# Changing a nanobody against a DUF86 protein

The target is a DUF86 domain-containing protein from a Gemmatimonadota bacterium.

Target sequence: MGADFSNLLLELDQLESELEAIRVVVDEGQEMYAAAPTAREAALRHLEMAMRHVLDSAWSLIEESQWEEPEDGLDAIEILAEEDVLPGPLAVSLIGLAEYATEHGESAGWDADAEESYERLSEAVDSLAEYQEYLHQYLKELG

Starting nanobody, numbered sequentially: QVQLQESGGGLVQPGGSLRLSCAASGTIVGKTAMGWYRQAPGKERELVASILGKNKTWYAESVEGRFTISRDNVKNTLYLQMNSLKPEDTAMYYCRDIRRDSWGQGTQVTVSS

Predicted complex (target, then binder):
């Protein structure tokens, strides 16, 4: 059966939108971020959505590749590393970001330390961009 | 309530070997993502080796070919075999259950002539 990556590509497009929203906040700097509770809350919500797109796109690739079905979203990231789609450090970063986003999503303004959340968002900008690159490179190699 | 306990660190001469162990409870080493990290004085903690999925290993470039991560599911223990040690490998080494973000307290490795 020929693989249909249209759902995967849609998830990556939506991920790019969330990534850009996060990048704007990070690029304004730690001082602006710390002084803006509403912007902090919005950025962490974008991180939560971005991580959902990562998990959904990973799941979509696994399904289209007919690999073993993941037990959960984090398992999907691990499978991509197992199949050499992602390098180990990127997979580890994405797992940690997914856990962070779940823990701090809707309560970000009350639970999240501004210094810590800025560092996590900065990590996310790098890791999400890498994820995009590795996924697109992998799809190119299949073509 | 994951508990991770590292052991096997110590003082060794350059070119020597050590085997680090990480005994785990409250988690199953074979069913979670595991990693070894190190933190040298004045540096950030860095991932040295990981084992993901069924048995997919990854190593930092600085240690590849010299270090080997493995696990023993019967003993529920993660290992790091460290060969051809160099002074730049001197650091506190930590075991981590990556999915649960749980850390051991660390074991010191010192490589000194």
């Amino acid at each position: 059966m020929g693989a249909d990556f249209s759902n995967l590509l849609l998830e990556l497009d939506q991920l790019e939108s969330e990534l850009e929203a996060i990048r704007v906040v990070v690029d304004e700097g730690q001082e602006m971020y710390a002084a803006a509770p509403t912007a902090r809350e919005a950025a962490l919500r974008h991180l939560e959505m971005a991580m959902r797109h990562v998990l959904d796109s990973a799941w979509s690739l696994i399904e289209e590749s007919q690999w073993e079905e993941p037990e959960d979203g984090l398992d999907a990231i691990e499978i991509l590393a197992e199949e050499d789609v992602l390098p180990g450090p990127l997979a580890v970063s994405l797992i940690g970001l997914a856990e962070y986003a779940t823990e701090h999503g809707e309560s970000a303004g009350w639970d999240a330390d501004a210094e810590e959340s800025y560092e996590r968002l900065s990590e996310a900008v790098d890791s999400l961009a890498e994820y995009q690159e590795y996924l697109h490179q992998y799809l190119k190699e299949l073509g | 309530q994951v508990q991770l306990q590292e052991s096997g660190g110590g003082l060794v001469q350059p070119g020597g070997s050590l085997r680090l162990s990480c005994a785990a409870s409250g988690t199953i080493v074979g069913k979670t993502a595991m990693g070894w990290y190190r933190q040298a004085p004045g540096k950030e903690r860095e991932l040295v080796a990981s084992i993901l999925g069924k048995n997919k290993t990854w190593y930092a470039e600085s240690v590849e070919g010299r270090f080997t991560i493995s696990r023993d599911n019967v003993k529920n223990t993660l290992y790091l075999q460290m060969n051809s040690l160099k002074p730049e490998d001197t650091a506190m080494y930590y075991c981590r259950d990556i999915r649960r973000d749980s850390w051991g307290q660390g074991t010191q490795v010192t490589v000194s002539s």

All structures and binding outcomes here are computed predictions, not laboratory measurements.

## Mutant 1

Problem: In the nanobody's CDR2, Lys56 rests on target Glu82 and salt-bridges Asp84; in CDR3, Arg96 grazes target Val92. Is Lys56Tyr with Arg96His predicted to outperform the parent, the best design so far?

Solution: No, they are on par, so the parent stays. Tyr56 lies against target Ala81 and Glu82, perhaps offsetting the lost bridge; His96 makes no lasting contact.

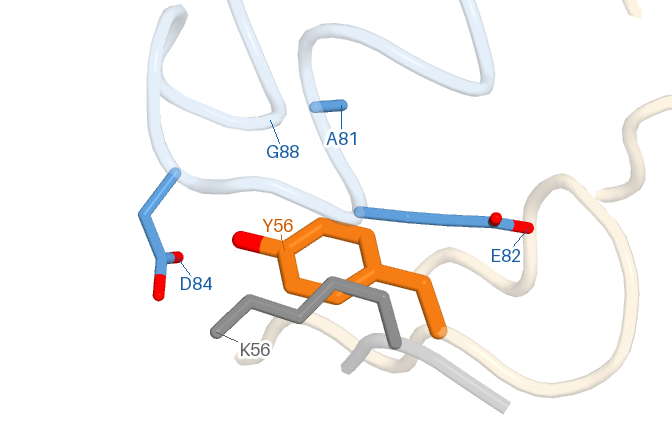
Lys56Tyr near target Glu82 and Asp84, with the old side chain gray, the new orange and target residues blue. Each close-up shows one of several predicted models, with close polar atoms joined by dashes; the text follows the consensus of the predictions, so the two can differ.

## Mutant 2

Problem: CDR2's Leu52 brushes target Glu78 and Ala81. CDR3's Arg99 salt-bridges target Asp72 and Glu78 and touches Leu74. Do Leu52Asp and Arg99Leu improve or spoil predicted binding?

Solution: They spoil it badly, leaving no reliable pose. Adding negative charge and removing positive charge probably suits this acidic surface poorly.

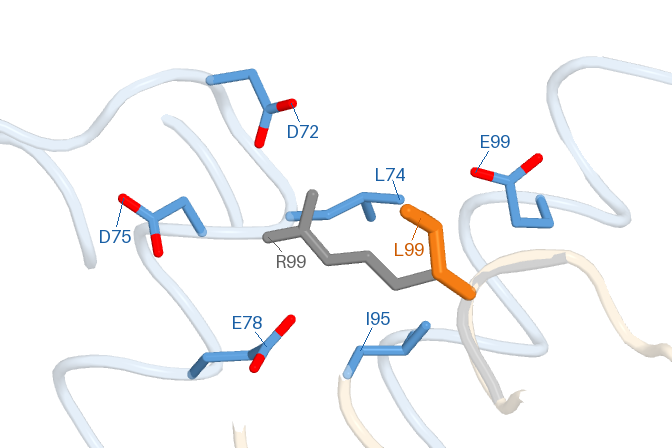
Arg99Leu, overlaid on the parent's pose, near target Asp72 and Glu78.

## Mutant 3

Problem: Ala33 (CDR1) and Leu52 skim target Glu78, which Gly53 hydrogen-bonds through backbone. Ile98 contacts target Val92 and Ile95. Are Ala33Asn, Leu52Ile, Gly53Arg and Ile98Gln together beneficial?

Solution: No, they are predicted to be highly detrimental. Without a dependable modelled complex, the cause is unclear.

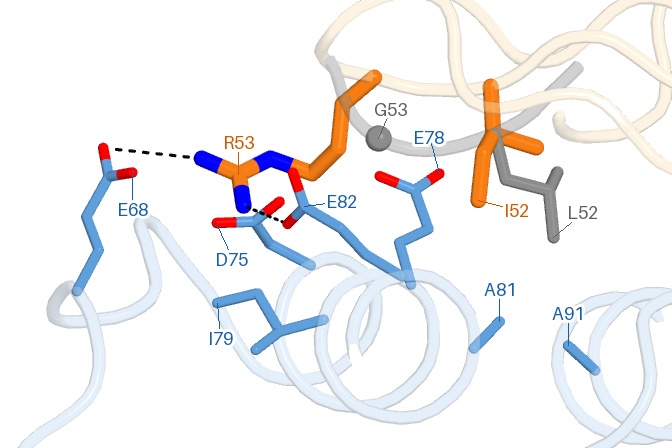
Gly53Arg and Leu52Ile near target Glu78 and Glu82.

## Mutant 4

Problem: CDR2's Lys54 salt-bridges target Glu68 and makes a backbone hydrogen bond to Glu82. Rank Lys54Arg against the parent.

Solution: The mutant is predicted to bind far more strongly and becomes the parent. Arg54 bridges target Glu68, Asp75 and Glu82, lies against Glu78 and Ile79, and makes a backbone hydrogen bond to Glu78. Its broad guanidinium group likely engages more carboxylates than lysine's amine can.

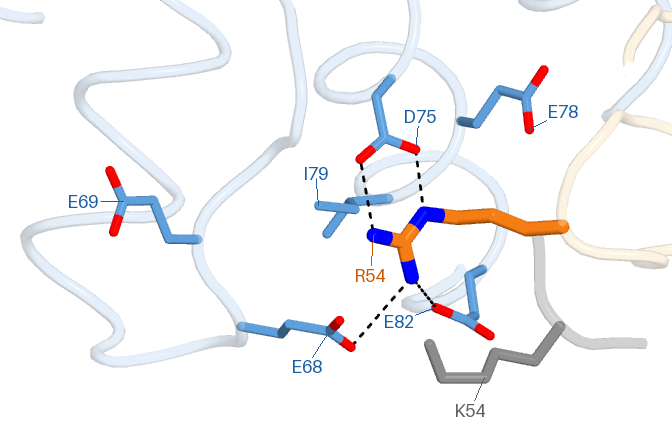
Lys54Arg amid target Glu68, Asp75 and Glu82.

## Mutant 5

Problem: CDR1's Thr32 has no stable contact, while CDR2's Trp58 covers target Gly88 and Pro89. Is predicted binding better after Thr32Ser and Trp58Tyr?

Solution: No, it is much worse. Ser32 stays uninvolved; Tyr58 keeps target Gly88 and hydrogen-bonds Ala81's backbone but loses Pro89. The smaller ring may cover this patch less well.

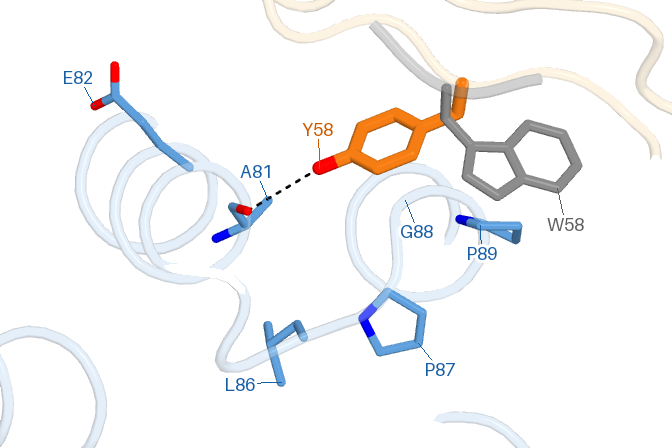
Trp58Tyr beside target Ala81, Gly88 and Pro89.

## Mutant 6

Problem: Arg54 bridges target Glu68, Asp75 and Glu82. Assume Arg54Ser is introduced. Is binding predicted to drop?

Solution: Yes, steeply, and no credible pose emerges. Serine presumably lacks the reach and charge to hold these acids.

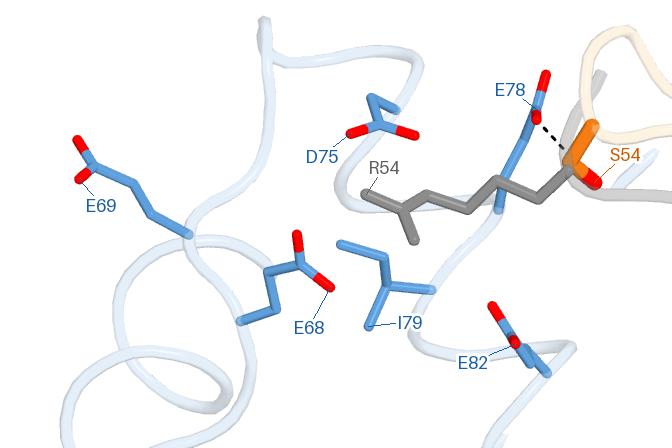
Arg54Ser near target Glu68, Asp75 and Glu82.

## Mutant 7

Problem: CDR2's Ser50 grazes target Val92, and Arg99 now rests on target Leu74. Is it correct that Ser50Leu with Arg99Lys outperforms the parent?

Solution: No, predicted binding is comparable, and the parent stays. Leu50 meets target Gly88 and Val92, and Lys99 salt-bridges Glu78. However, Leu52 and Arg54 shift from target Glu78 toward Glu82, so gains and losses may cancel.

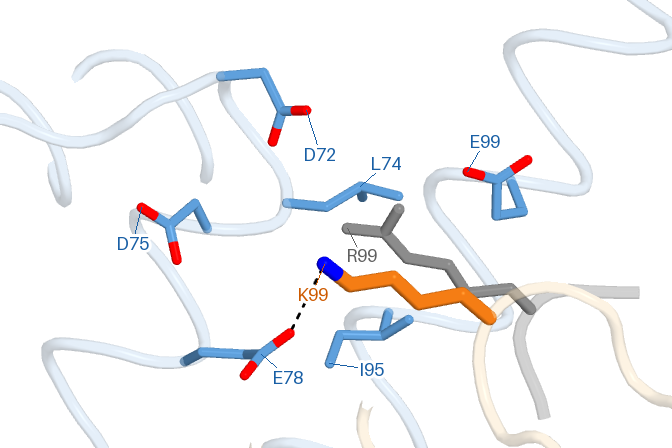
Arg99Lys near target Leu74 and Glu78.

## Mutant 8

Problem: Arg96 sits near the like-charged target Arg120, and Arg99 touches target Leu74. Do Arg96Phe and Arg99Ser help or harm?

Solution: They greatly harm predicted binding. Phe96 finds no steady partner, and Ser99 touches target Glu99 instead. Losing two positive charges against an acidic target may outweigh any relief from repulsion.

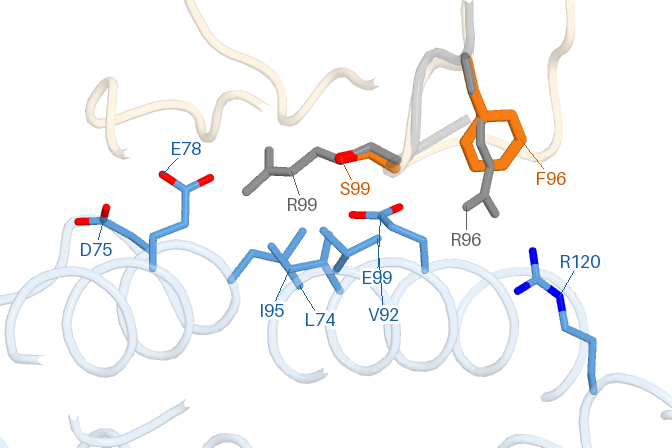
Arg99Ser and Arg96Phe near target Leu74, Glu99 and Arg120.

## Mutant 9

Problem: Gly53 makes a backbone hydrogen bond to target Glu78, and Ile98 leans on target Val92 and Ile95. Can Gly53Asn with Ile98His be regarded as beneficial?

Solution: Yes, predicted binding improves, and both changes carry forward. Asn53 keeps the bond, His98 retains only target Val92, and Arg54 adds packing against target Glu82. These small shifts do not clearly explain the gain.

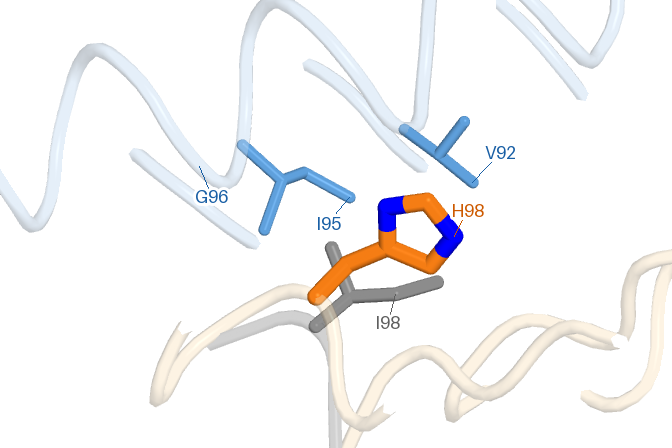
Ile98His beside target Val92 and Ile95.

## Mutant 10

Problem: Arg54 bridges the target's acidic cluster, and His98 touches target Val92. Which binds more strongly, the parent or Arg54Lys with His98Ile?

Solution: The parent, by a wide predicted margin. Ile98 regains target Ile95, but Lys54 loses the bridges to target Asp75 and Glu82. As in mutant 4, positive charge alone seems unable to match arginine.

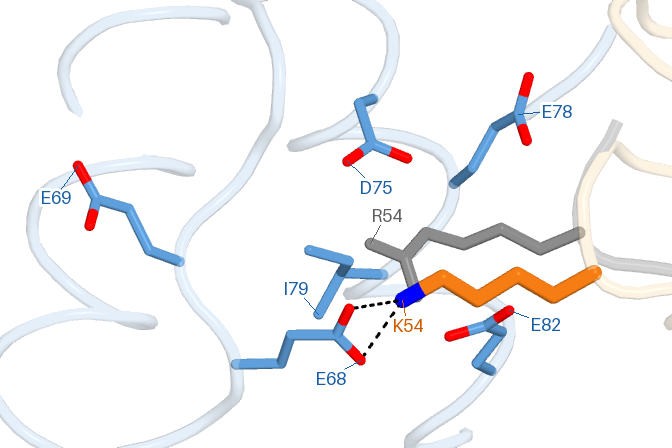
Arg54Lys near target Glu68, Asp75 and Glu82.

## Mutant 11

Problem: Leu52 rests on target Glu78. CDR3's Asp101 salt-bridges target Arg120 but lies near Glu116. Is binding better after Leu52Phe and Asp101Ala?

Solution: No, it is predicted to be far worse. Phe52 spreads onto target Ala81, Glu82 and Gly88, while Ala101 loses contact and Arg54 loses target Glu78. The ring may crowd Arg54, though the missing bridge could also matter.

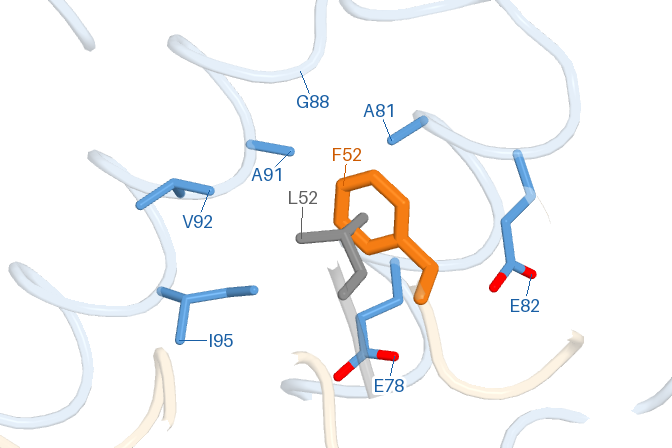
Leu52Phe near target Glu78, Ala81 and Glu82.

## Mutant 12

Problem: Ala33 and Ser50 skim target Val92, Asn53 bonds to target Glu78, and Arg99 touches target Leu74 and salt-bridges Glu99. With Ala33Val, Ser50Val, Asn53Val and Arg99Leu, is binding predicted to drop?

Solution: Yes, sharply. Val33, Val50 and Leu99 settle on the target's Val92–Ile95 patch, and Val53 keeps the backbone bond. The added hydrophobic contact apparently cannot compensate, perhaps for losing Arg99's interactions.

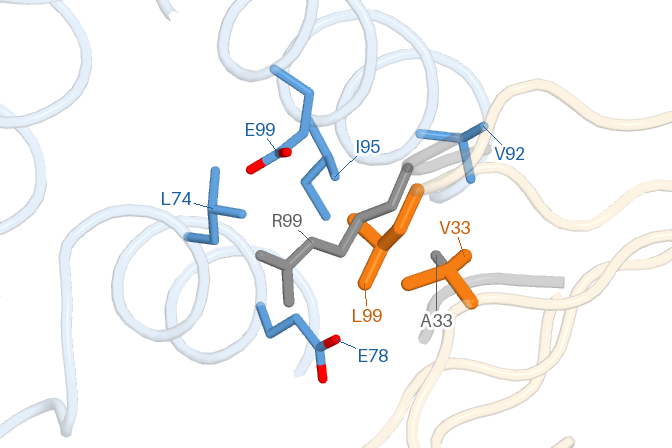
Arg99Leu and Ala33Val near target Val92, Ile95 and Glu99.

## Mutant 13

Problem: Ser50 and His98 border target Val92, while Asn53 and Arg54 hold target Glu78. Does combining Ser50Gly, Asn53Leu, Arg54Lys and His98Tyr outperform the parent?

Solution: No, it is predicted to fall far short, with no trustworthy pose. Losing Arg54 is a plausible cause, but the other changes may contribute.

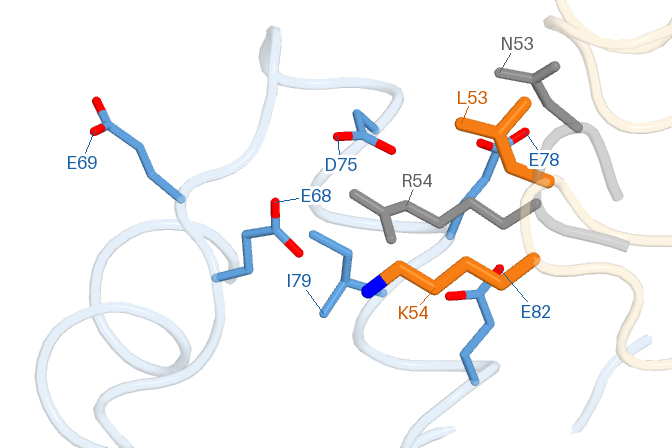
Arg54Lys and Asn53Leu near target Asp75, Glu78 and Glu82.

## Mutant 14

Problem: Arg54 pairs with the target's acids, and His98 meets target Val92. Do Arg54Asp and His98Leu improve or spoil predicted binding?

Solution: They spoil it severely, and the pose becomes uncertain. Asp54 would likely be repelled by the carboxylates that attract arginine.

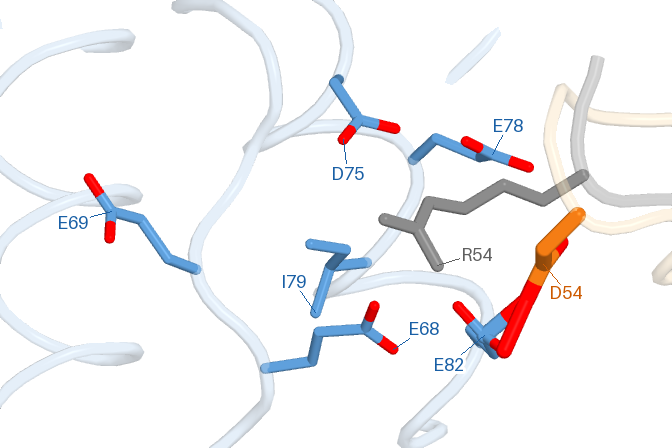
Arg54Asp near target Glu68, Asp75 and Glu82.

## Mutant 15

Problem: Ser50 grazes target Val92, Leu52 touches target Glu78, Arg100 brushes target Glu99, and Asp101 bridges target Arg120. Are Ser50Asp, Leu52Phe, Arg100Lys and Asp101Tyr beneficial together?

Solution: No, the prediction is strongly unfavorable. Asp50 makes little contact, Lys100 nothing steady, and Tyr101 hydrogen-bonds target Arg120. Phe52 again spreads out while Arg54 loses target Glu78, which fits the crowding explanation without proving it.

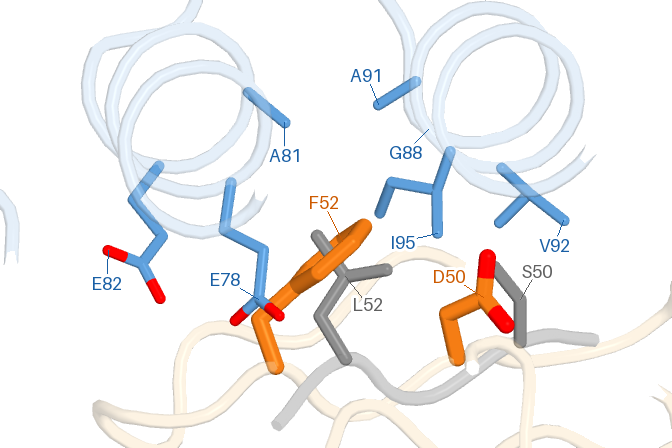
Leu52Phe and Ser50Asp near target Glu78, Gly88 and Val92.

## Mutant 16

Problem: CDR1's Ile28 has no lasting contact. Arg96 and Asp101 adjoin target Arg120, and Arg99 engages target Leu74 and Glu99. Rank Ile28Asp, Arg96Lys, Arg99Tyr and Asp101Asn together against the parent.

Solution: The mutant is predicted to bind more strongly and becomes the parent. Tyr99 lies on target Leu74 and Ile95 and hydrogen-bonds Glu78, a plausible fit for a ring with a polar tip. Asn101 hydrogen-bonds target Arg120 and Gly96's backbone, and sheds the like-charge pairing with Glu116. Asp28 remains uninvolved, and Lys96 stays near target Arg120. No single change can be credited.

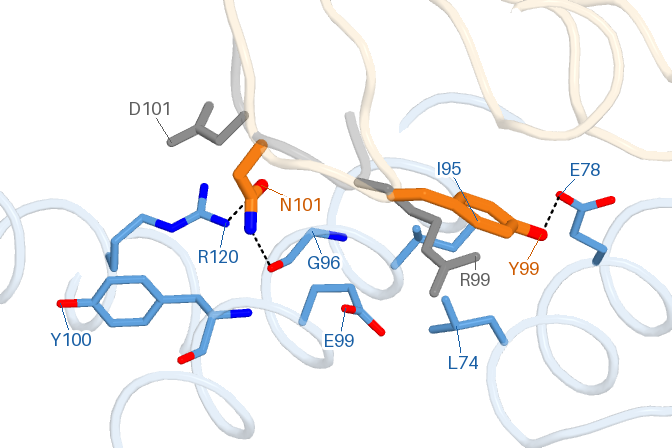
Arg99Tyr and Asp101Asn near target Leu74, Glu78, Gly96 and Arg120.

## Mutant 17

Problem: Asn101 hydrogen-bonds target Gly96 and Arg120. Is predicted binding better after Asn101Gly?

Solution: No, it is worse, so Asn101 stays. Gly101 makes no stable contact, suggesting that the amide's bonds matter.

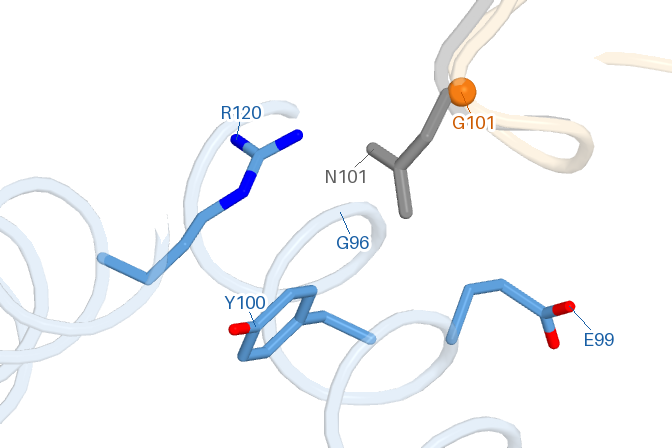
Asn101Gly near target Gly96 and Arg120.

## What the target wants

Mutant 16 is the best design, with a confidently modelled interface and far better predicted binding than the start. It carries Ile28Asp, Gly53Asn, Lys54Arg, Arg96Lys, Ile98His, Arg99Tyr and Asp101Asn.

Final sequence: QVQLQESGGGLVQPGGSLRLSCAASGTDVGKTAMGWYRQAPGKERELVASILNRNKTWYAESVEGRFTISRDNVKNTLYLQMNSLKPEDTAMYYCKDHYRNSWGQGTQVTVSS

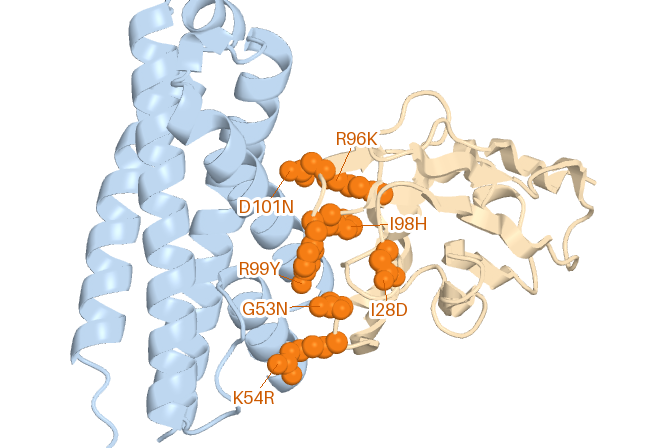
The final complex, with the target pale blue, the nanobody pale orange and changed side chains as orange spheres.

The predictions most clearly favor arginine at nanobody position 54, facing target Glu68, Asp75 and Glu82. They also favor an amide at 101, bonding to target Gly96 and Arg120. Evidence from combined changes supports Trp58's large ring over target Gly88 and Pro89, Tyr99 spanning target Leu74, Ile95 and Glu78, and Asn53 paired with His98. Leu52 supplies modest bulk beside target Glu78.

The predictions disfavor lysine, serine or aspartate at 54 and glycine at 101. Less certainly, they warn against phenylalanine or aspartate at 52, leucine or serine at 99, and adding hydrophobic contacts at the expense of polar ones.